Interviewer: What surface of the target does the binder cover?

Designer: The target is an Escherichia coli glycosyltransferase family 4 protein. The binder, a 76-residue minibinder, lays two helices across a partly nonpolar patch of helices and loops, with acidic side chains along it. Structures and outcomes here are all computational: a prediction, not an assay, decides each verdict.

Interviewer: The target sequence is MVAKKFNNINGEIKFVFIGRLHSQKGVDRALKYIHLFKKQHEEIRFDIYGPDEGELNNIINKVNKLGLQDKVVYKGVVDNNKVNDILTQYDFYLQFSHFEGMAMSVVDAMQVGVIPIVNNVGEIPNYVKNNINGIILDDKKLGDENYLNLNISCLLNIIKNDGGYFLYNIA

The starting binder is MRKRKLKKLSEKDERKLKFYKEILQELFELKEYFKEKKKEGNEKEAKKYSKILDFIKKPSSFVFDLFFKVVAKRRR

A model of the two together, with the target as the first chain:
């Protein structure tokens, strides 16, 4: 078993989404997750990158409704050649798409060592294994706050007590 | 300002990751092709294409395993 402790996260946990801001990507669902996460651990940041494809105003409105203006930042569009450098600055890649194919954005985050927090749609369950190389949530339960709060509590325990060890070799 | 420290991969390992991602994309496109054929087909054809889709799962899983074994080197 190969295990590596995260660099000691000194309170602030950094989440990122990079992708087109289209309703299919479910950024509004990620904002609900961040809202609940903040209630259990205040020191967070969620940065959102990508071109607007119709969802940006809804994202901004939800940030305001949830009182997340001090935690969630839209960083604009980034060049593809800078995406890996940006991703390495974060702890978790957060994406709750309504549907996916391969979900290459998730694979790209994992490729550079960022831990995905995702839902079980498309091909994602074939390569994200819960509590081993990422966090994979039941898509049918993303509306259940008790389910999300329990998952968040479990993740925070992993981070605080075990140093956030995640393993990529599951063979 | 501290940055997360992950190990750089060799150029050989970066080329492996690129190659495995290309294979995964091709396997995904093949799955999509057979999903469309299953949807268009009669009951017997749909059953045939379901078997093909099940067969493709093994190569996809194997290539993901290879990919993440290379990714694991960043944390060593």
């Amino acid at each position: 078993m190969v295990a590596k402790k995260f660099n000691n996260i000194n309170g602030e946990i950094k989440f990122v989404f990079i992708g087109r801001l289209h309703s299919q990507k479910g950024v509004d669902r990620a904002l609900k997750y961040i809202h609940l996460f903040k209630k259990q651990h205040e020191e967070i940041r969620f940065d959102i990158y990508g071109p607007d494809e119709g969802e940006l105003n809804n994202i901004i409105n939800k940030v305001n409704k949830l009182g997340l203006q001090d935690k969630v930042v839209y960083k604009g569009v980034v060049d593809n050649n800078k995406v890996n450098d940006i991703l390495t600055q974060y702890d978790f890649y957060l994406q709750f798409s309504h549907f996916e194919g391969m979900a290459m954005s998730v694979v790209d985050a994992m490729q550079v060592g960022v831990i995905p927090i995702v839902n079980n749609v498309g091909e994602i369950p074939n390569y994200v294994k819960n509590n081993i190389n990422g966090i994979i949530l039941d898509d049918k339960k993303l509306g259940d706050e008790n389910y999300l709060n329990l998952n968040i509590s479990c993740l925070l325990n992993i981070i605080k007590n075990d140093g956030g060890y995640f393993l990529y070799n599951i063979a | 300002m501290r940055k997360r420290k992950l190990k750089k991969l060799s150029e050989k390992d970066e080329r492996k990751l690129k190659f495995y991602k290309e294979i995964l994309q091709e396997l995904f496109e093949l799955k999509e092709y057979f999903k469309e054929k299953k949807k268009e087909g009669n009951e017997k054809e749909a059953k045939k294409y379901s078997k093909i889709l099940d067969f493709i799962k093994k190569p996809s899983s194997f290539v993901f395993d290879l990919f993440f074994k290379v990714v694991a080197k960043r944390r060593r």

Each step is compared with the current lead, initially this design. Take L6M/F67Y/R76K. On the target, F67 in the second helix rests on V107 and Q111, while loop residues L6 and R76 graze V112 and V2. How would the interaction change?

Designer: It is predicted to weaken greatly, with no reliable placement of the binder. Tyrosine's hydroxyl may suit that packed site poorly, though the swaps can't be separated.

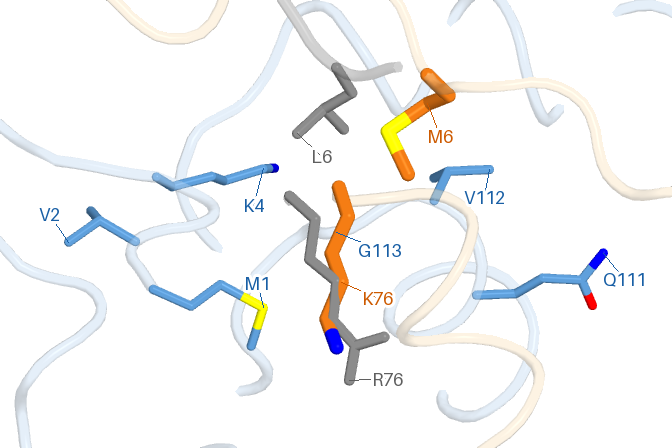
L6M and R76K near target V2 and V112, with old side chains gray, new ones orange and target residues blue. Throughout, dashed lines are the polar contacts of just the one model drawn; the discussion ignores those that don't recur across predictions.

Interviewer: Now V71A/R74Q/R75L, in the second helix. On the target, V71 touches Q111, R74 meets V112 and hydrogen-bonds to Q111's backbone, and R75 meets K4 and bonds to G113's backbone. What is the consequence?

Designer: Predicted binding becomes stronger, making this the current lead. A71 still touches target Q111, Q74 keeps the backbone bond, and L75 settles against target G113 and Y168. Removing positive charge beside the target's K4 may help.

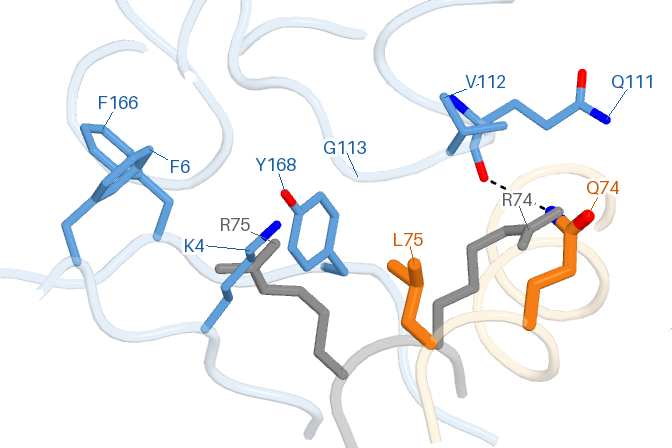
R75L and R74Q near target K4, Q111, G113 and Y168.

Interviewer: Suppose F28L/K31E/R76Y were present. In the first helix, F28 covers target G101, M102 and E123, and K31 forms a salt bridge with E123. R76 skims target V2. A poorer binder?

Designer: Yes, far poorer in the prediction, with no dependable pose. Glutamate would repel target E123, and leucine offers less surface than the ring, so either could contribute.

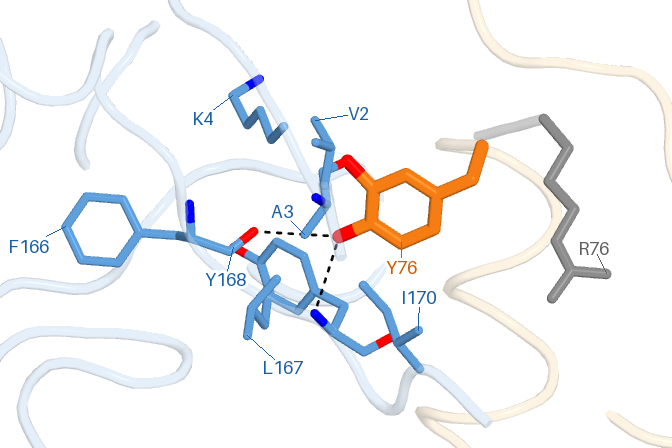
R76Y near target V2, K4 and Y168.

Interviewer: How would R2G/A72L/L75E change things? Binder R2 brushes target K14, T88 and Q89, A72 has no regular partner, and L75 lies on target G113 and Y168.

Designer: The modelled interaction weakens, and the pose is uncertain. A charge replacing leucine's nonpolar contact is one plausible cause.

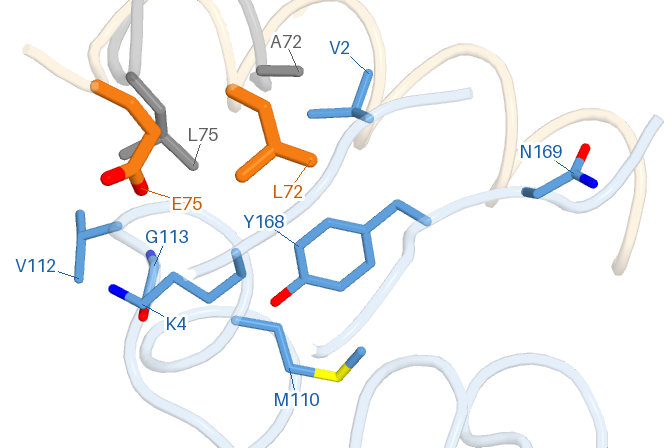
L75E and A72L near target V2, G113 and Y168.

Interviewer: What follows from R4H/K69R? Binder R4, in a loop, lies against the target's like-charged K4 and against T88, with which it shares a backbone hydrogen bond. K69 touches target I170.

Designer: Predicted binding is essentially unchanged, so the lead stays. H4 keeps the T88 contacts, and R69 grazes target A171. A bond between backbones needs no particular side chain, which may explain the tolerance.

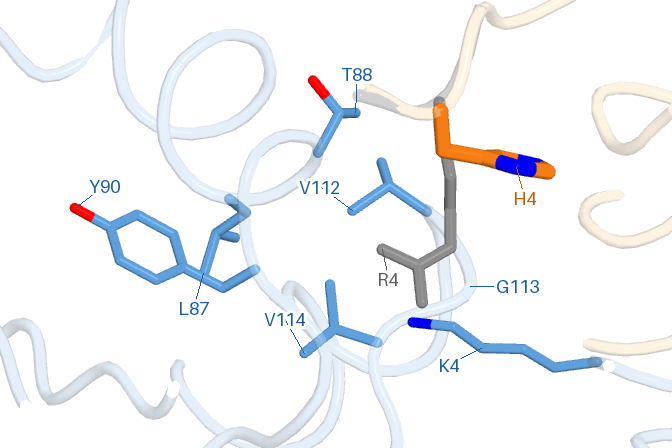
R4H near target K4 and T88.

Interviewer: Would K57Q/R76Q make a poorer binder? K57, in the second helix, has no lasting target contact, and R76 just reaches target V2.

Designer: No, a better one by prediction, and it becomes the current lead. Q57 hydrogen-bonds to target N126, while Q76 has no steady partner. Pairing two amides could account for the gain, as could shedding positive charge.

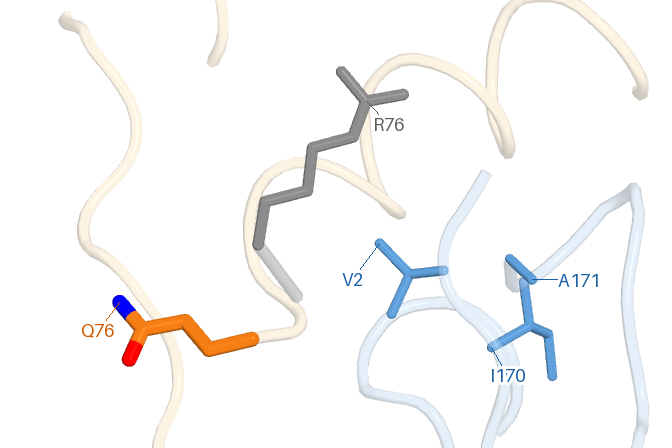
R76Q near target V2, I170 and A171.

Interviewer: What would L17N/F28L/L75S do? On the target, L17 brushes Q111, F28 covers G101, M102 and E123, and L75 now lies against V2, V112 and G113.

Designer: It would sharply weaken predicted binding, leaving no convincing pose. Every swap removes nonpolar surface, so the losses may add up.

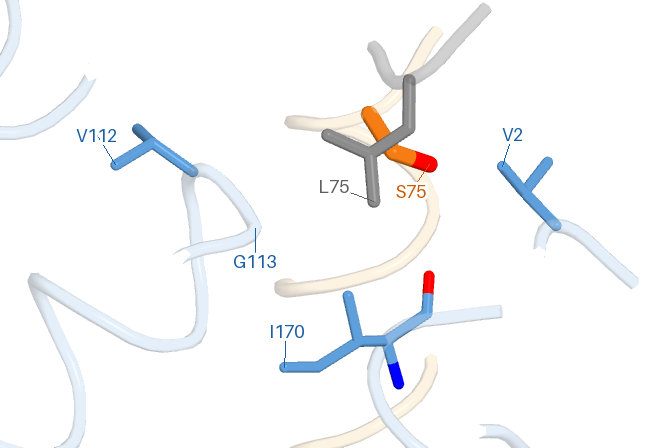
L75S near target V2, V112 and G113, overlaid on the lead's pose.

Interviewer: And the consequence of L6F/Q57K/L75R? On the target, L6 rests on T88 and V112, Q57 bonds to N126, and L75 meets V2, V112 and G113.

Designer: Computed binding becomes much weaker. F6 adds target G113 and R75 bonds to target Q111's backbone, but the N126 bond disappears, as does binder R4's backbone bond to target T88. The new contacts apparently don't make up for those.

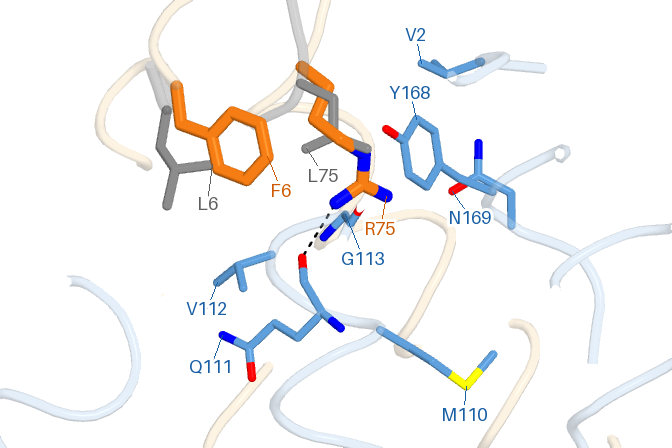
L75R and L6F near target Q111, V112 and G113.

Interviewer: Suppose we have L24M/D65F/F67S. L24 skims target M102, D65 has no steady partner, and F67 sits on target V107 and Q111. Is the binder poorer?

Designer: Yes, much poorer as modelled, with no trustworthy placement. Serine probably leaves a gap where the ring was, though the other swaps may matter.

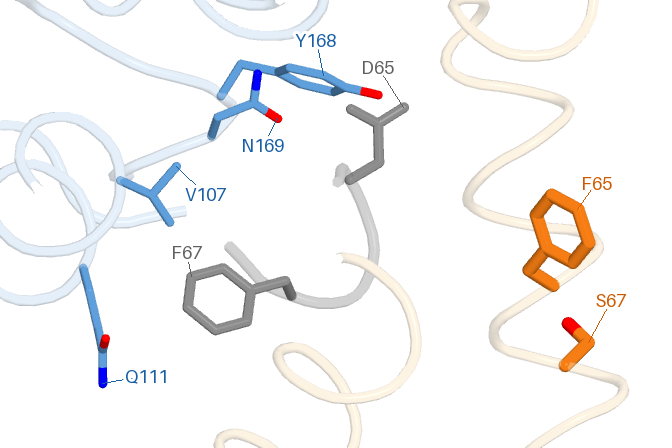
D65F and F67S near target V107, Q111 and Y168, overlaid on the lead's pose.

Interviewer: How would F28G/Q57N/L75R alter the interaction? On the target, F28 covers G101, M102 and E123, Q57 bonds to N126, and L75 meets V2, V112 and G113.

Designer: It is expected to weaken. G28 only grazes target M102, and the shorter N57 loses the hydrogen bond. R75 bonds to the backbone at target Q111 and A171, seemingly too little compensation.

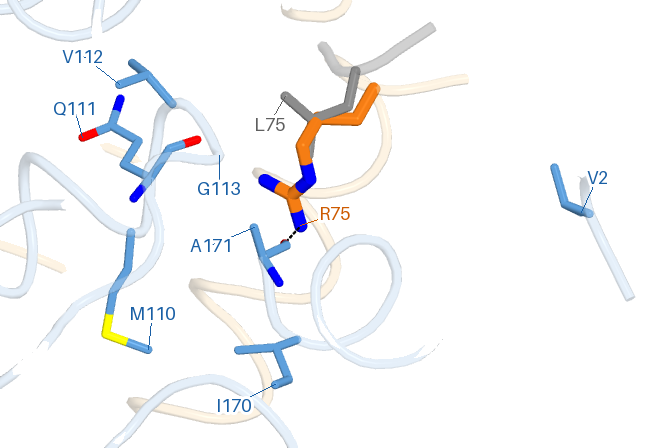
L75R near target Q111, G113 and A171.

Interviewer: What does L24E/F64L/F68L do? L24 brushes target M102. From the second helix, F64 contacts target M102 and Y127, and F68 contacts target V107, M110 and Y127.

Designer: Predicted binding falls steeply, and no clear pose emerges. Leucines may underfill this nonpolar patch, and glutamate brings a charge to its edge.

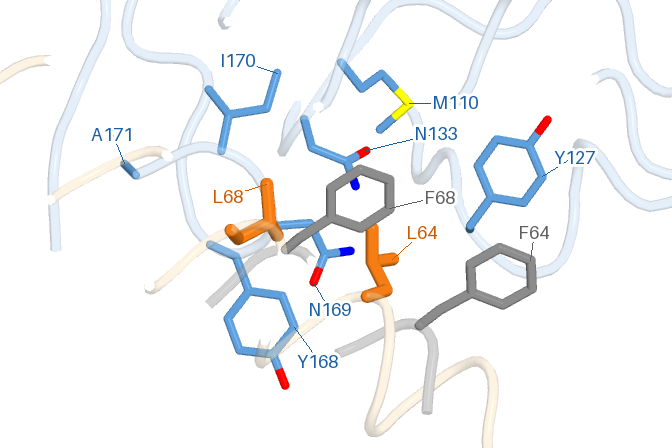
F68L and F64L near target M110 and Y127, overlaid on the lead's pose.

Interviewer: Would L24E/F28L give a poorer binder? Both old residues reach target M102, L24 only lightly, and F28 also covers target G101 and E123.

Designer: Yes, far poorer by prediction, again without a reliable pose. Both swaps recur in losing steps, but neither appears alone. Reduced nonpolar cover over target M102 is a reasonable guess.

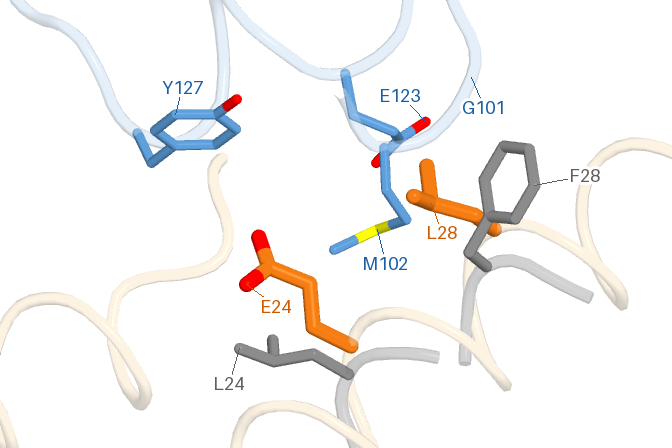
F28L and L24E near target G101, M102 and E123, overlaid on the lead's pose.

Interviewer: How about F28Y/F55E/S60M? F28 has those same partners. In the second helix, F55 has no regular target contact and S60 skims target E123.

Designer: It strengthens the modelled interaction and becomes the current lead. Y28 keeps the ring's contacts, M60 brushes target M102 and E123, and E55 has no steady partner. Position 28 seems to accept either ring, but the contacts don't explain the gain.

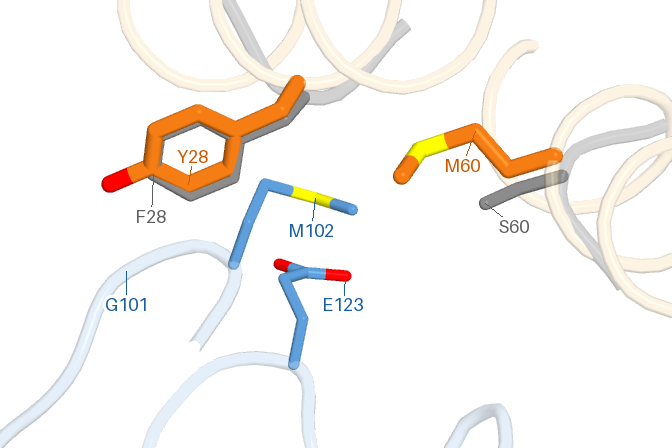
F28Y and S60M near target G101, M102 and E123.

Interviewer: What results from F67A/L75I/Q76E? On the target, F67 rests on V107 and Q111, L75 meets V2, G113 and Y168, and Q76 grazes V2.

Designer: Expected binding becomes far weaker, with the pose unresolved. Tyrosine, serine and alanine at 67 all accompany large losses, suggesting a close fit for phenylalanine, though other swaps always come along.

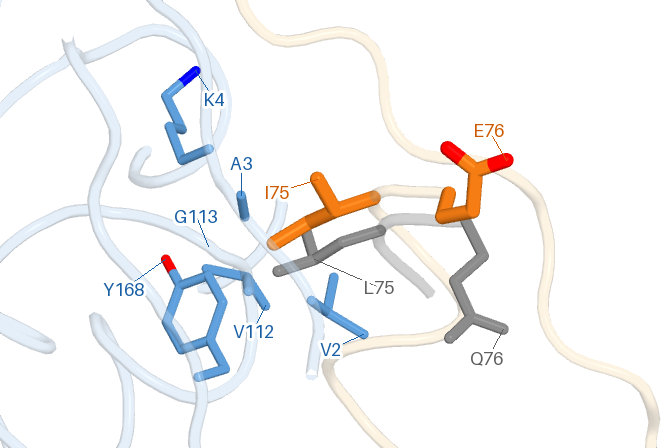
L75I and Q76E near target V2, G113 and Y168.

Interviewer: Suppose M60Y/K69M were present. M60 lightly touches target M102 and E123, and K69 skims target I170. A poorer binder?

Designer: No, predicted to be about as good, and the lead stays. Y60 hydrogen-bonds to target E123 and touches N126, while M69 still skims I170. Binder F64 loses target M102, perhaps cancelling the benefit.

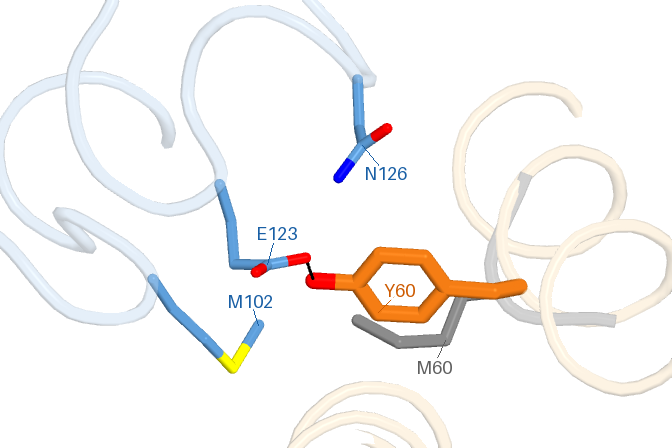
M60Y near target M102, E123 and N126.

Interviewer: How would K21R/F64L/A71L change the interaction? K21, in the first helix, lies on target M104, forms a salt bridge with D108 and hydrogen-bonds to Q111. F64 meets target M102 and Y127, and A71 meets Q111.

Designer: It weakens greatly in the prediction, with no credible pose. Arginine keeps the charge but changes the geometry, L64 lacks the ring, and L71 might crowd target Q111. Any could be responsible.

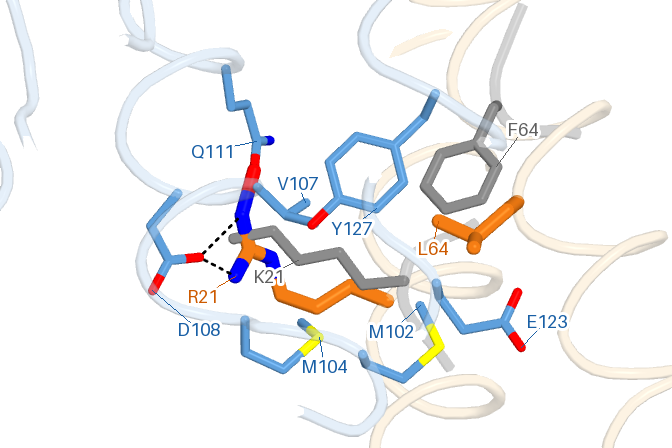
K21R and F64L near target M102, D108, Q111 and Y127.

Interviewer: What is the effect of K21H/Y28R/D65E? K21 engages target M104, D108 and Q111, Y28 covers target G101, M102 and E123, and D65 brushes target A171.

Designer: Computed binding becomes much weaker, and the placement is unreliable. Histidine, shorter and mostly neutral, probably can't sustain the salt bridge, and arginine removes the ring at 28.

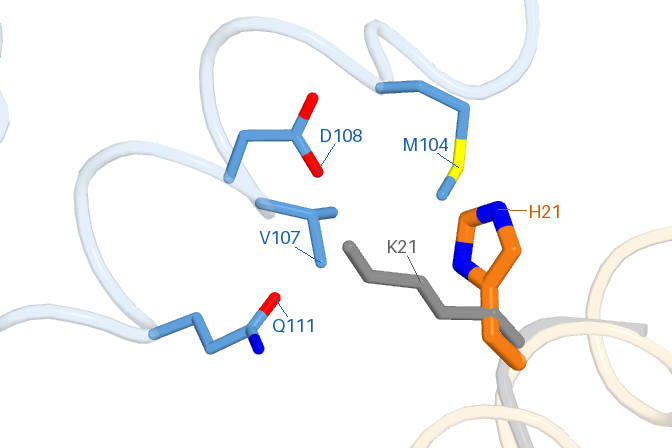
K21H near target M104, D108 and Q111, overlaid on the lead's pose.

Interviewer: Would P59V/S61N make a poorer binder? Both positions are in the second helix, without steady target contacts.

Designer: No, a better one as predicted, and it becomes the current lead. N61 grazes target N126, and V59 has no regular partner. Binder K21 gains target V107, and Q76 rests on target V2. Removing proline may steady the helix, but neither swap is isolated.

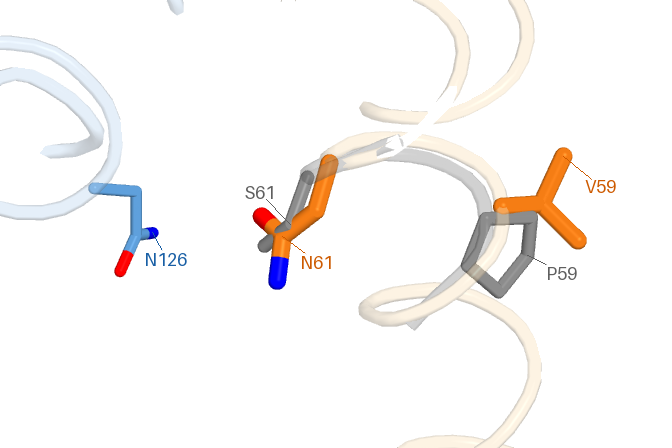
S61N and P59V near target N126.

Interviewer: Which design is best overall?

Designer: That one, carrying V71A/R74Q/R75L, K57Q/R76Q, F28Y/F55E/S60M and P59V/S61N. It is predicted to bind far better than the start, with a confidently modelled interface.

Its sequence is MRKRKLKKLSEKDERKLKFYKEILQELYELKEYFKEKKKEGNEKEAKKYSKILDEIQKVMNFVFDLFFKVAAKQLQ

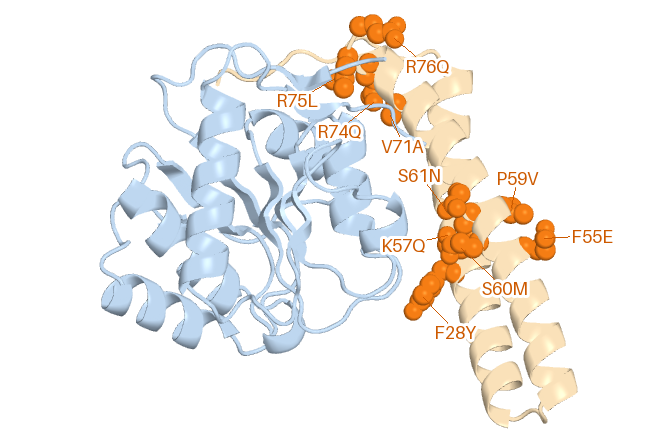
The final complex, with target pale blue, binder pale orange and side chains that differ from the start as orange spheres.

Interviewer: What does this target want from a binder?

Designer: The predictions favor an aromatic ring at binder position 28 over target G101, M102 and E123, and phenylalanines at 64, 67 and 68 against the target's M102, V107, M110, Q111 and Y127. They favor lysines at 21 and 31, paired with target D108 and E123. Near the binder's end, they favor alanine at 71 and glutamine at 74 against target Q111, and leucine at 75 by target V2 and G113.

Glutamine at binder 57 accompanies a predicted gain, although its bond to target N126 isn't among the final contacts. Replacing proline 59 may also help, while binder positions 4, 60 and 69 look tolerant.

Since the swaps come in groups, individual preferences are inferences. With that caution, the predictions argue against shrinking the rings, replacing the salt-bridging lysines, or putting charge at binder positions 24 and 75.